Client: The target is a phage tail assembly protein from Acinetobacter.

Target sequence: MEPTQEQIETTQTIANPNEKVIELETPIMIGGSQVTHVTVRKPSVPALSGVSLQEIYTTQVDALVKVLPKVTSPQLPAVVIAAMDPVDLAQLGGAVVYFLMPKSQRAVMDAQLSPA

Starting binder sequence: SKSKKKIKKAFVKIIENIRKIPKTKDEKKKKKYFKEIDKSIDEMVKYNKKENKKLILFFLFRIQMGFKAFKEYEDADKIEQKIIKIVQ

Predicted structure:
Amino acid sequence: MEPTQEQIETTQTIANPNEKVIELETPIMIGGSQVTHVTVRKPSVPALSGVSLQEIYTTQVDALVKVLPKVTSPQLPAVVIAAMDPVDLAQLGGAVVYFLMPKSQRAVMDAQLSPA
Amino acid sequence: SKSKKKIKKAFVKIIENIRKIPKTKDEKKKKKYFKEIDKSIDEMVKYNKKENKKLILFFLFRIQMGFKAFKEYEDADKIEQKIIKIVQ
């Protein structure tokens, strides 16, 4: 499935702190189109319902199959998630983890990084 | 970059072994999983330079949360010490 026009416009016009773009190590096929980048949105509380944070932190496939379809553009089907390159799955789960980290942990990481 | 790919691959291996710990009763196998985790963490932190610090710290926080989730608090404390060294 291709990104919606609204999703494309958001990605192109605004550096959005509630979204992270992940470049895939192994491009995937969604609806016959090659996908090289996946945008992960900050999850809402309902998007996390029925999934433990510990499962997300440790890249449990069963948990990510439930959460990632709700927060990715293009939307990733469960079957695609289950078959993804493990590095890409870890990176997508990492994007979710980043939005859920306590501010103190994020501040530690951010203090180590020069921009870019 | 090649170092970031190696860091990511090491993280995947670490997490794969962490997920095995609660699924095994065999203490010999569990000890092997911990040994492999330690080895892979050492491989990952070898790439601790400015461009990789954020990625390594992020993965160490995730590993620490994995250990805490399985009540492996001594191993989580060891990760905290690695984080402190990187931040210095």

Consultant: All structures and binding effects discussed here are computed, not measured.

Client: What does F59I do? Binder Phe59, on helix 3, only grazes target Gln91.

Consultant: Predicted affinity decreases. Ile59 has no stable target contact, and binder helix 1 shifts its contacts, losing the salt bridge from Lys5 to target Glu25. The ring may help position the binder's helices.

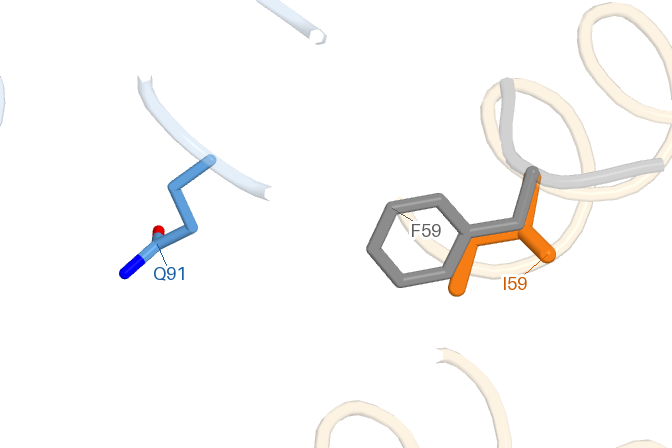
F59I beside target Gln91, with the old side chain gray, the new one orange and target residues blue. Only one of the repeated predictions is pictured each time, with dashes for its possible hydrogen bonds; the text goes by what most predictions agree on, which may be fewer bonds.

Client: And F58S? Binder Phe58, also on helix 3, lies against target Gly94, Val97, Tyr98, Met101 and Met109.

Consultant: It underperforms in silico. Ser58 keeps only Met109 from that patch, and binder Lys54 loses its salt bridge to target Asp110. Serine is probably too short to reach across the site.

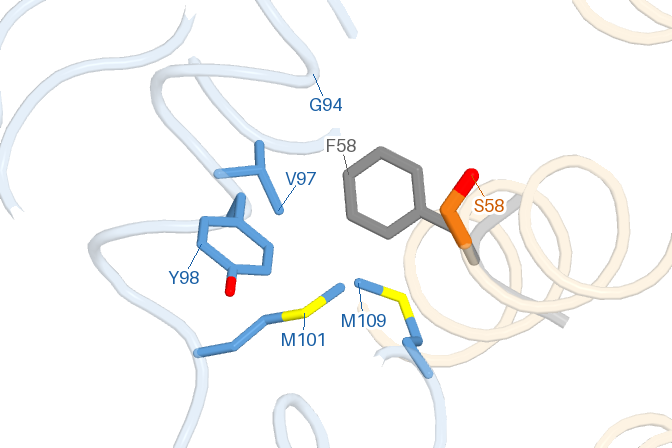
F58S with target Gly94, Val97, Tyr98, Met101 and Met109.

Client: What about F58I, facing the same patch?

Consultant: The predicted effect is negative. Ile58 also touches only target Met109, and binder Phe61 loses target Val108. Being hydrophobic is apparently not enough here.

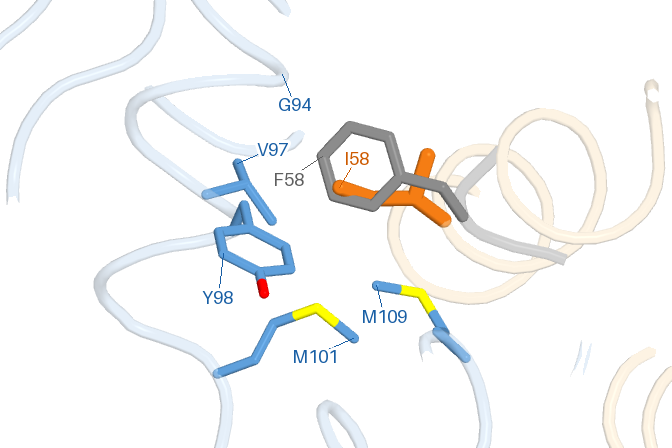
F58I with target Gly94, Val97, Tyr98, Met101 and Met109.

Client: On helix 1, binder Lys8 forms a salt bridge with target Glu25 and touches target Val87 and Gln91. How does K8N fare?

Consultant: It is expected to hurt. Asn8 retains only target Val87. A short, neutral amide cannot replace the charge pair, which likely explains the loss.

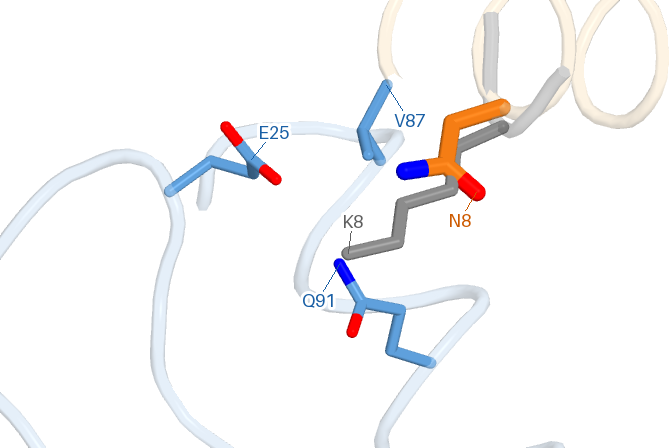
K8N with target Glu25, Val87 and Gln91.

Client: What of K54P, on helix 3, where binder Lys54 pairs with target Asp110?

Consultant: Predicted affinity is about the same, so the starting design remains the parent, the best so far on which substitutions are made. Pro54 gives up the salt bridge but meets target Leu113, and that nonpolar contact may compensate.

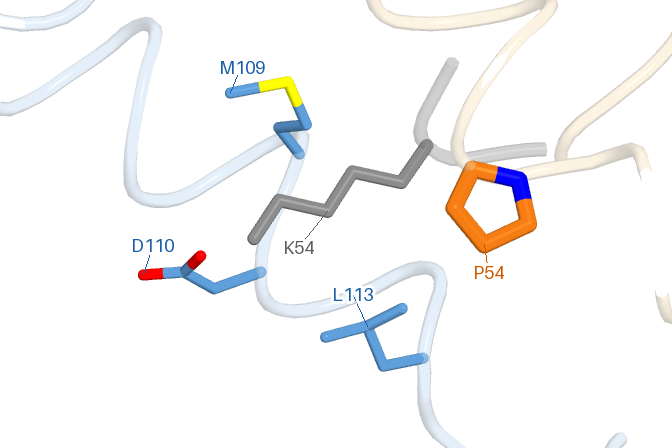
K54P with target Met109, Asp110 and Leu113.

Client: Binder Phe61, on helix 3, sits against target Met101, Gln105, Val108 and Met109. What happens with F61H?

Consultant: Predicted affinity is far lower. The binder cannot be placed reliably, so its new contacts are unknown. Histidine's polar ring plausibly suits this mostly hydrophobic surface poorly.

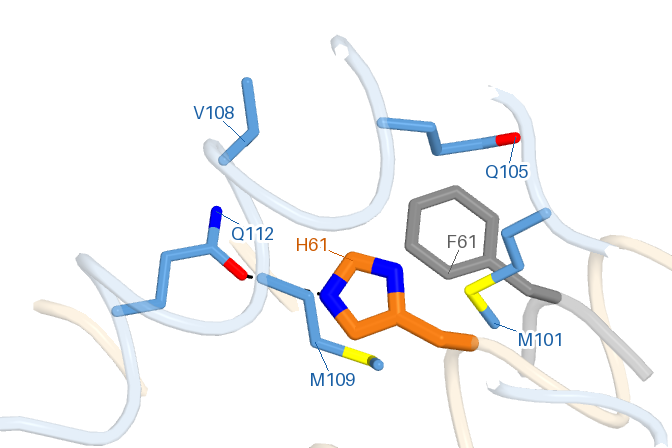
F61H with target Met101, Gln105, Val108, Met109 and Gln112.

Client: And F58Y, where the binder's ring spans the target patch from Gly94 to Met109?

Consultant: This design underperforms badly in silico, and its bound arrangement is uncertain. There may be no room for the added hydroxyl, though no dependable contacts confirm that.

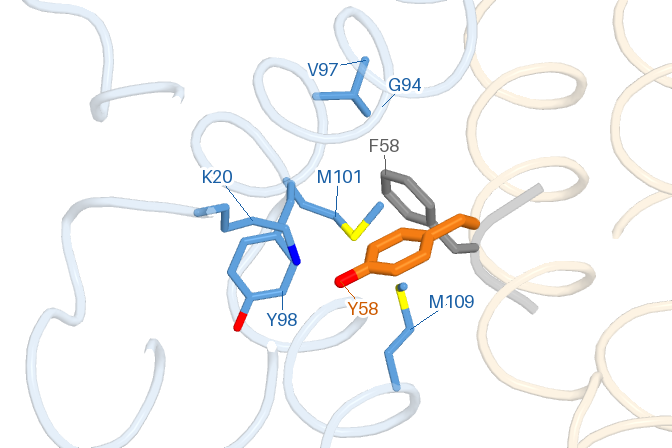
F58Y with target Lys20, Gly94, Val97, Tyr98, Met101 and Met109.

Client: What about R62K? Binder Arg62, on helix 3, hydrogen-bonds to the target's Thr59 and Ala90 backbone, and touches its Gly94 and Val97.

Consultant: The predicted effect is negative. Lys62 engages only target Gly94, bonding to its backbone. Binder helix 1 gains hydrogen bonds to target Gln60 but loses others of its interactions, including the Lys5 salt bridge. Arginine's branched tip probably links sites that lysine cannot, despite the shared charge.

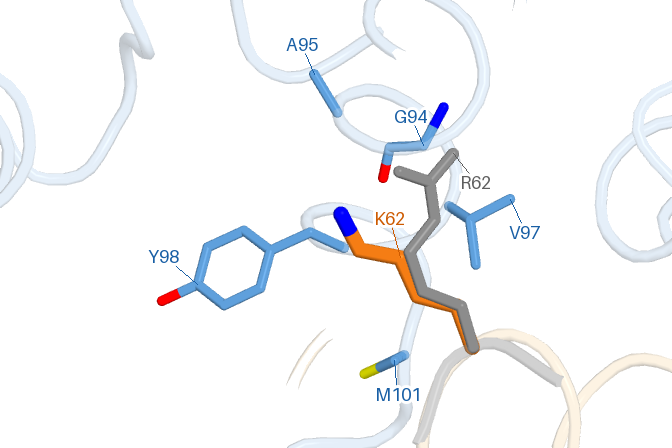
R62K, with the old binder laid onto the new pose, near target Gly94, Ala95, Val97, Tyr98 and Met101.

Client: Binder Lys9, on helix 1, just brushes target Val87. What does K9M do?

Consultant: The predicted effect is neutral, and the parent stays. Met9 is equally marginal at the interface, so its hydrophobic side chain seems to have little to work with.

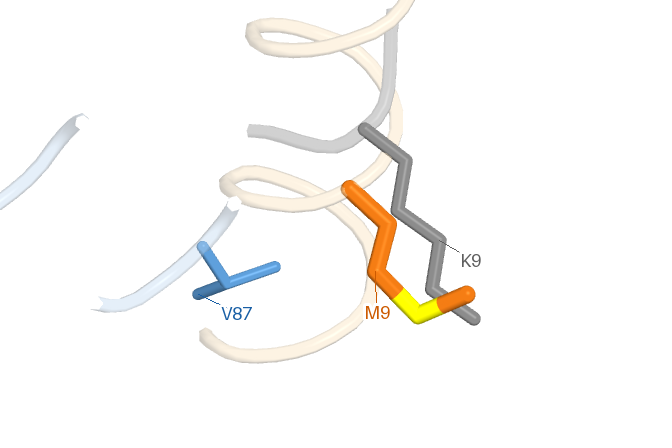
K9M beside target Val87.

Client: How about K54R, at the binder lysine paired with target Asp110?

Consultant: Predicted affinity increases, and this design becomes the parent. Arg54 keeps the salt bridge and also rests against target Met109 and Leu113. Having both charge pairing and packing seems to outweigh the nearby positive charge of target Lys20 and the loss of binder Lys5's salt bridge.

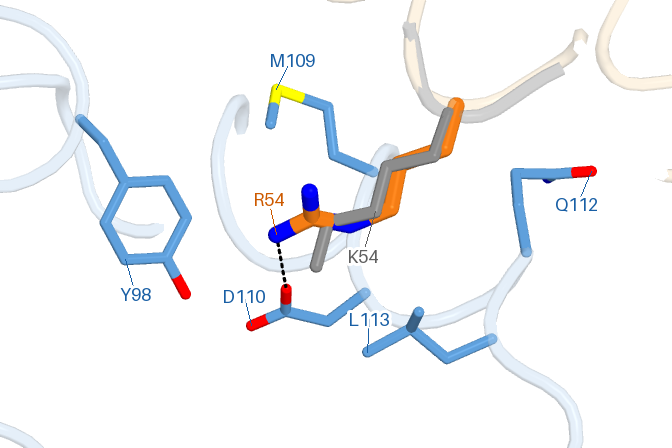
K54R with target Tyr98, Met109, Asp110, Gln112 and Leu113.

Client: On that parent, what does F58V do? Binder Phe58 still covers target Gly94, Val97, Tyr98, Met101 and Met109.

Consultant: Predicted affinity decreases sharply, and no trustworthy binding geometry emerges. Valine is short and branches near the backbone, so it may both reach poorly and weaken the helix.

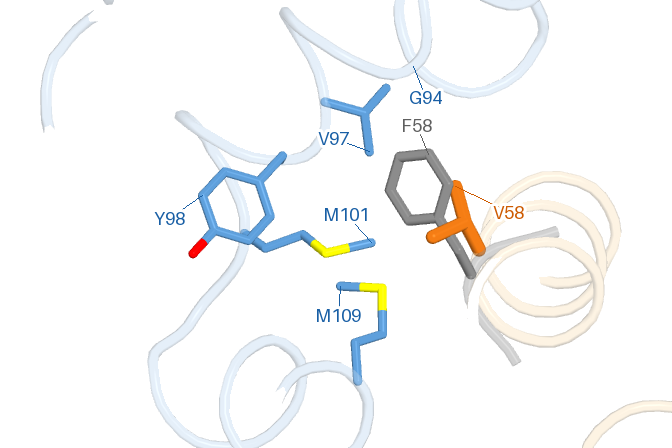
F58V with target Gly94, Val97, Tyr98, Met101 and Met109.

Client: And F11Q? Binder Phe11, on helix 1, leans on target Ala90.

Consultant: It is expected to hurt. Gln11 merely skims target Gln91, while binder Ile15 moves from target Thr58 to target Thr59 and Ala90, and binder Arg19 loses its bond to the target's Thr58 backbone. The nonpolar ring probably helps seat helix 1.

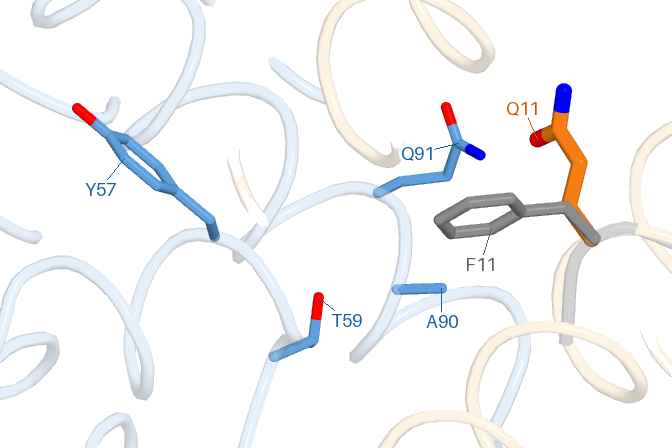
F11Q with target Tyr57, Thr59, Ala90 and Gln91.

Client: Binder Leu57, on helix 3, contacts target Gln112. What happens with L57R?

Consultant: The predicted effect is strongly negative. Arg57 hardly engages that glutamine, binder Phe61 loses target Val108, and binder Arg19 loses its bond to target Thr58. A long, charged side chain may disturb the neighboring packing, though these changes do not fully explain so large a drop.

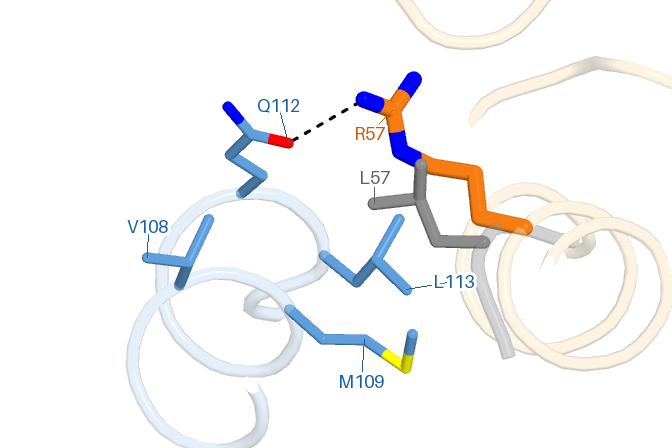
L57R with target Val108, Met109, Gln112 and Leu113.

Client: What about V87Y? In this parent the binder's own Val87, on helix 4, makes only glancing contact with target Val108.

Consultant: Predicted affinity is lower. Tyr87 reaches target Val108 and Gln112, but binder Phe61 loses target Val108 and Met109. The new ring seems to gain its contacts at the expense of more useful ones.

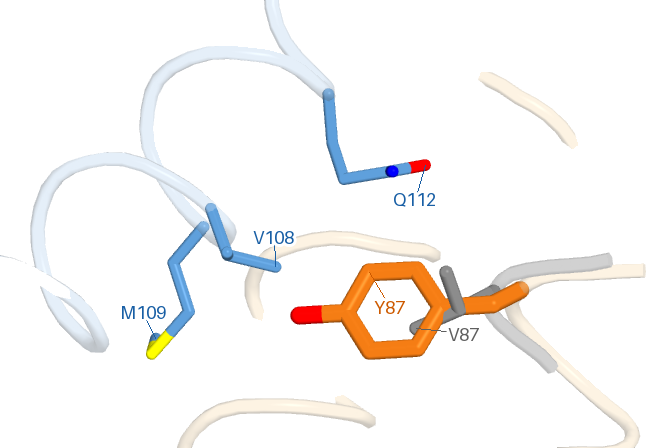
V87Y with target Val108, Met109 and Gln112.

Client: And V87P, at that same position near target Val108?

Consultant: It underperforms the parent by a wide margin in silico. Pro87 makes no lasting target contact, binder Phe61 again loses target Val108 and Met109, and binder Arg54 loses its bridge to target Asp110. Proline may distort the end of helix 4 and unsettle its neighbors.

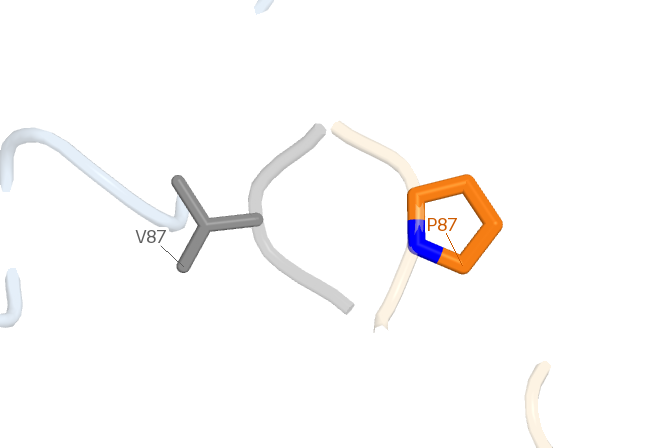
V87P, with the old binder laid onto the new pose and no target residue close enough to draw.

Client: What does F61L do to binder Phe61's hold on target Met101, Gln105, Val108 and Met109?

Consultant: Predicted affinity decreases. Leu61 keeps only target Gln105 and Met109, although binder Leu57 picks up target Met109 and binder Met65 picks up target Val97. Leucine is suitably nonpolar but probably covers too little of this surface.

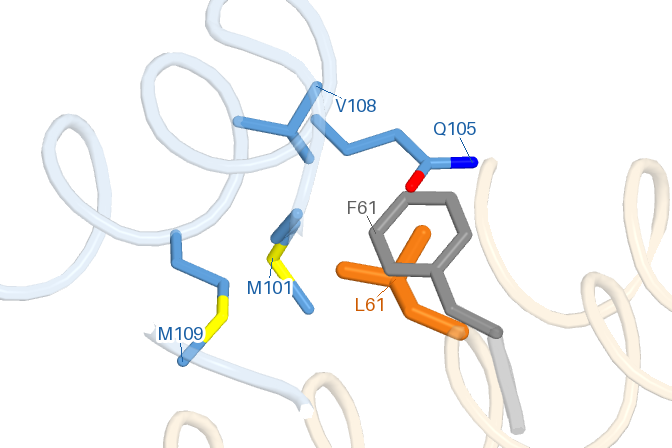
F61L with target Met101, Gln105, Val108 and Met109.

Client: How does F58N fare, replacing the binder ring that meets target Gly94, Val97, Tyr98, Met101 and Met109?

Consultant: It far outperforms the parent in silico and is carried forward with K54R. Asn58 touches only target Gly94 and Met109, but it hydrogen-bonds to that glycine's backbone. Binder Arg54 adds a bond to the target's Met109 backbone and contact with its Gln112. Binder Lys5 gains contact with target Glu25, while binder Arg19 loses target Gln60. Glycine leaves its backbone accessible, and the amide probably has the right reach for it; shedding the ring may also let helix 3 settle better.

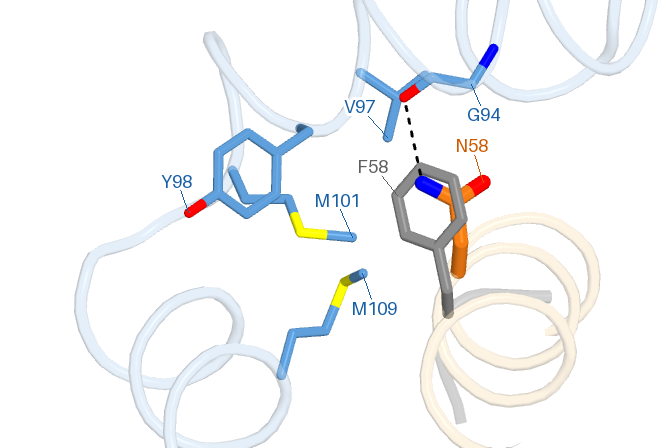
F58N with target Gly94, Val97, Tyr98, Met101 and Met109.

Client: Binder Lys9 now rests against target Val87. What about K9E?

Consultant: Predicted affinity is essentially unchanged, so the substitution is not kept. Glu9 only brushes that valine, and binder Met65 gains contact with target Gln54. As with methionine, charge at this edge position appears to matter little.

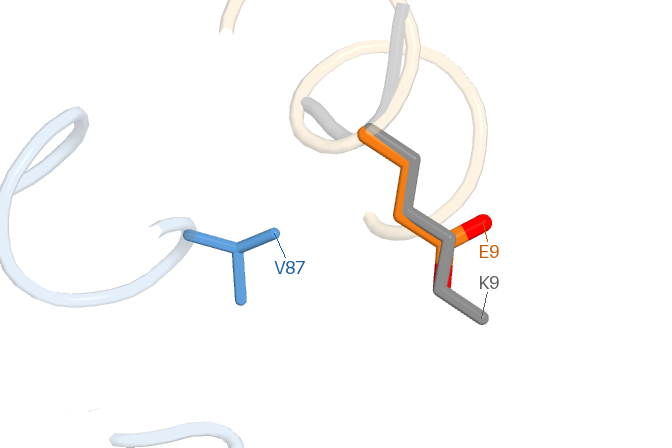
K9E beside target Val87.

Client: And N58S, given binder Asn58's bond to target Gly94 and contact with target Met109?

Consultant: It is expected to hurt. Ser58 keeps the methionine contact but loses the glycine altogether. Serine can donate a hydrogen bond, yet apparently cannot reach this acceptor, so being small and polar does not suffice.

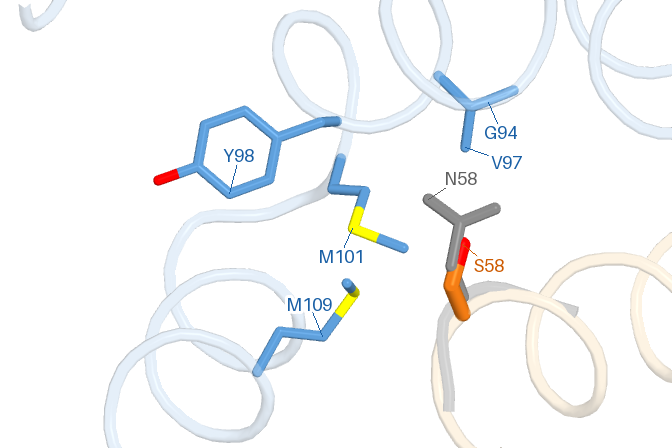
N58S with target Gly94, Val97, Tyr98, Met101 and Met109.

Client: Which design comes out best overall?

Consultant: K54R/F58N, with far higher predicted affinity than the start and a confidently modelled interface.

Its sequence is: SKSKKKIKKAFVKIIENIRKIPKTKDEKKKKKYFKEIDKSIDEMVKYNKKENKRLILNFLFRIQMGFKAFKEYEDADKIEQKIIKIVQ

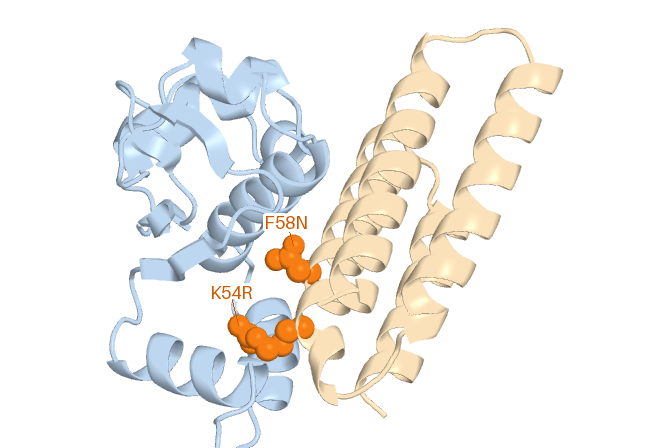
The whole K54R/F58N complex, with the target pale blue, the binder pale orange and the substituted side chains as orange spheres.

Client: What does this target want from a binder?

Consultant: The predictions favor a helix 3 that combines well-placed polar groups with hydrophobic cover. Binder Asn58 bonds to the target's Gly94 backbone, binder Arg54 pairs with target Asp110 and Glu9 while lying along target Met109 and Leu113, and binder Arg62 links target Thr59 with nearby backbone. Beside them, binder Phe61 and Leu57 supply nonpolar packing around target Val108.

On helix 1, they favor binder Lys8 opposite target Glu25 and binder Phe11 against target Ala90, while binder position 9 tolerates both substitutions tried. Binder Phe59 and Val87 are worth keeping despite scant target contact, probably because they support the residues that make it.

They disfavor serine, isoleucine, valine or tyrosine at binder position 58, histidine or leucine at 61, lysine at 62, arginine at 57, tyrosine or proline at 87, and neutral amides at 8 and 11.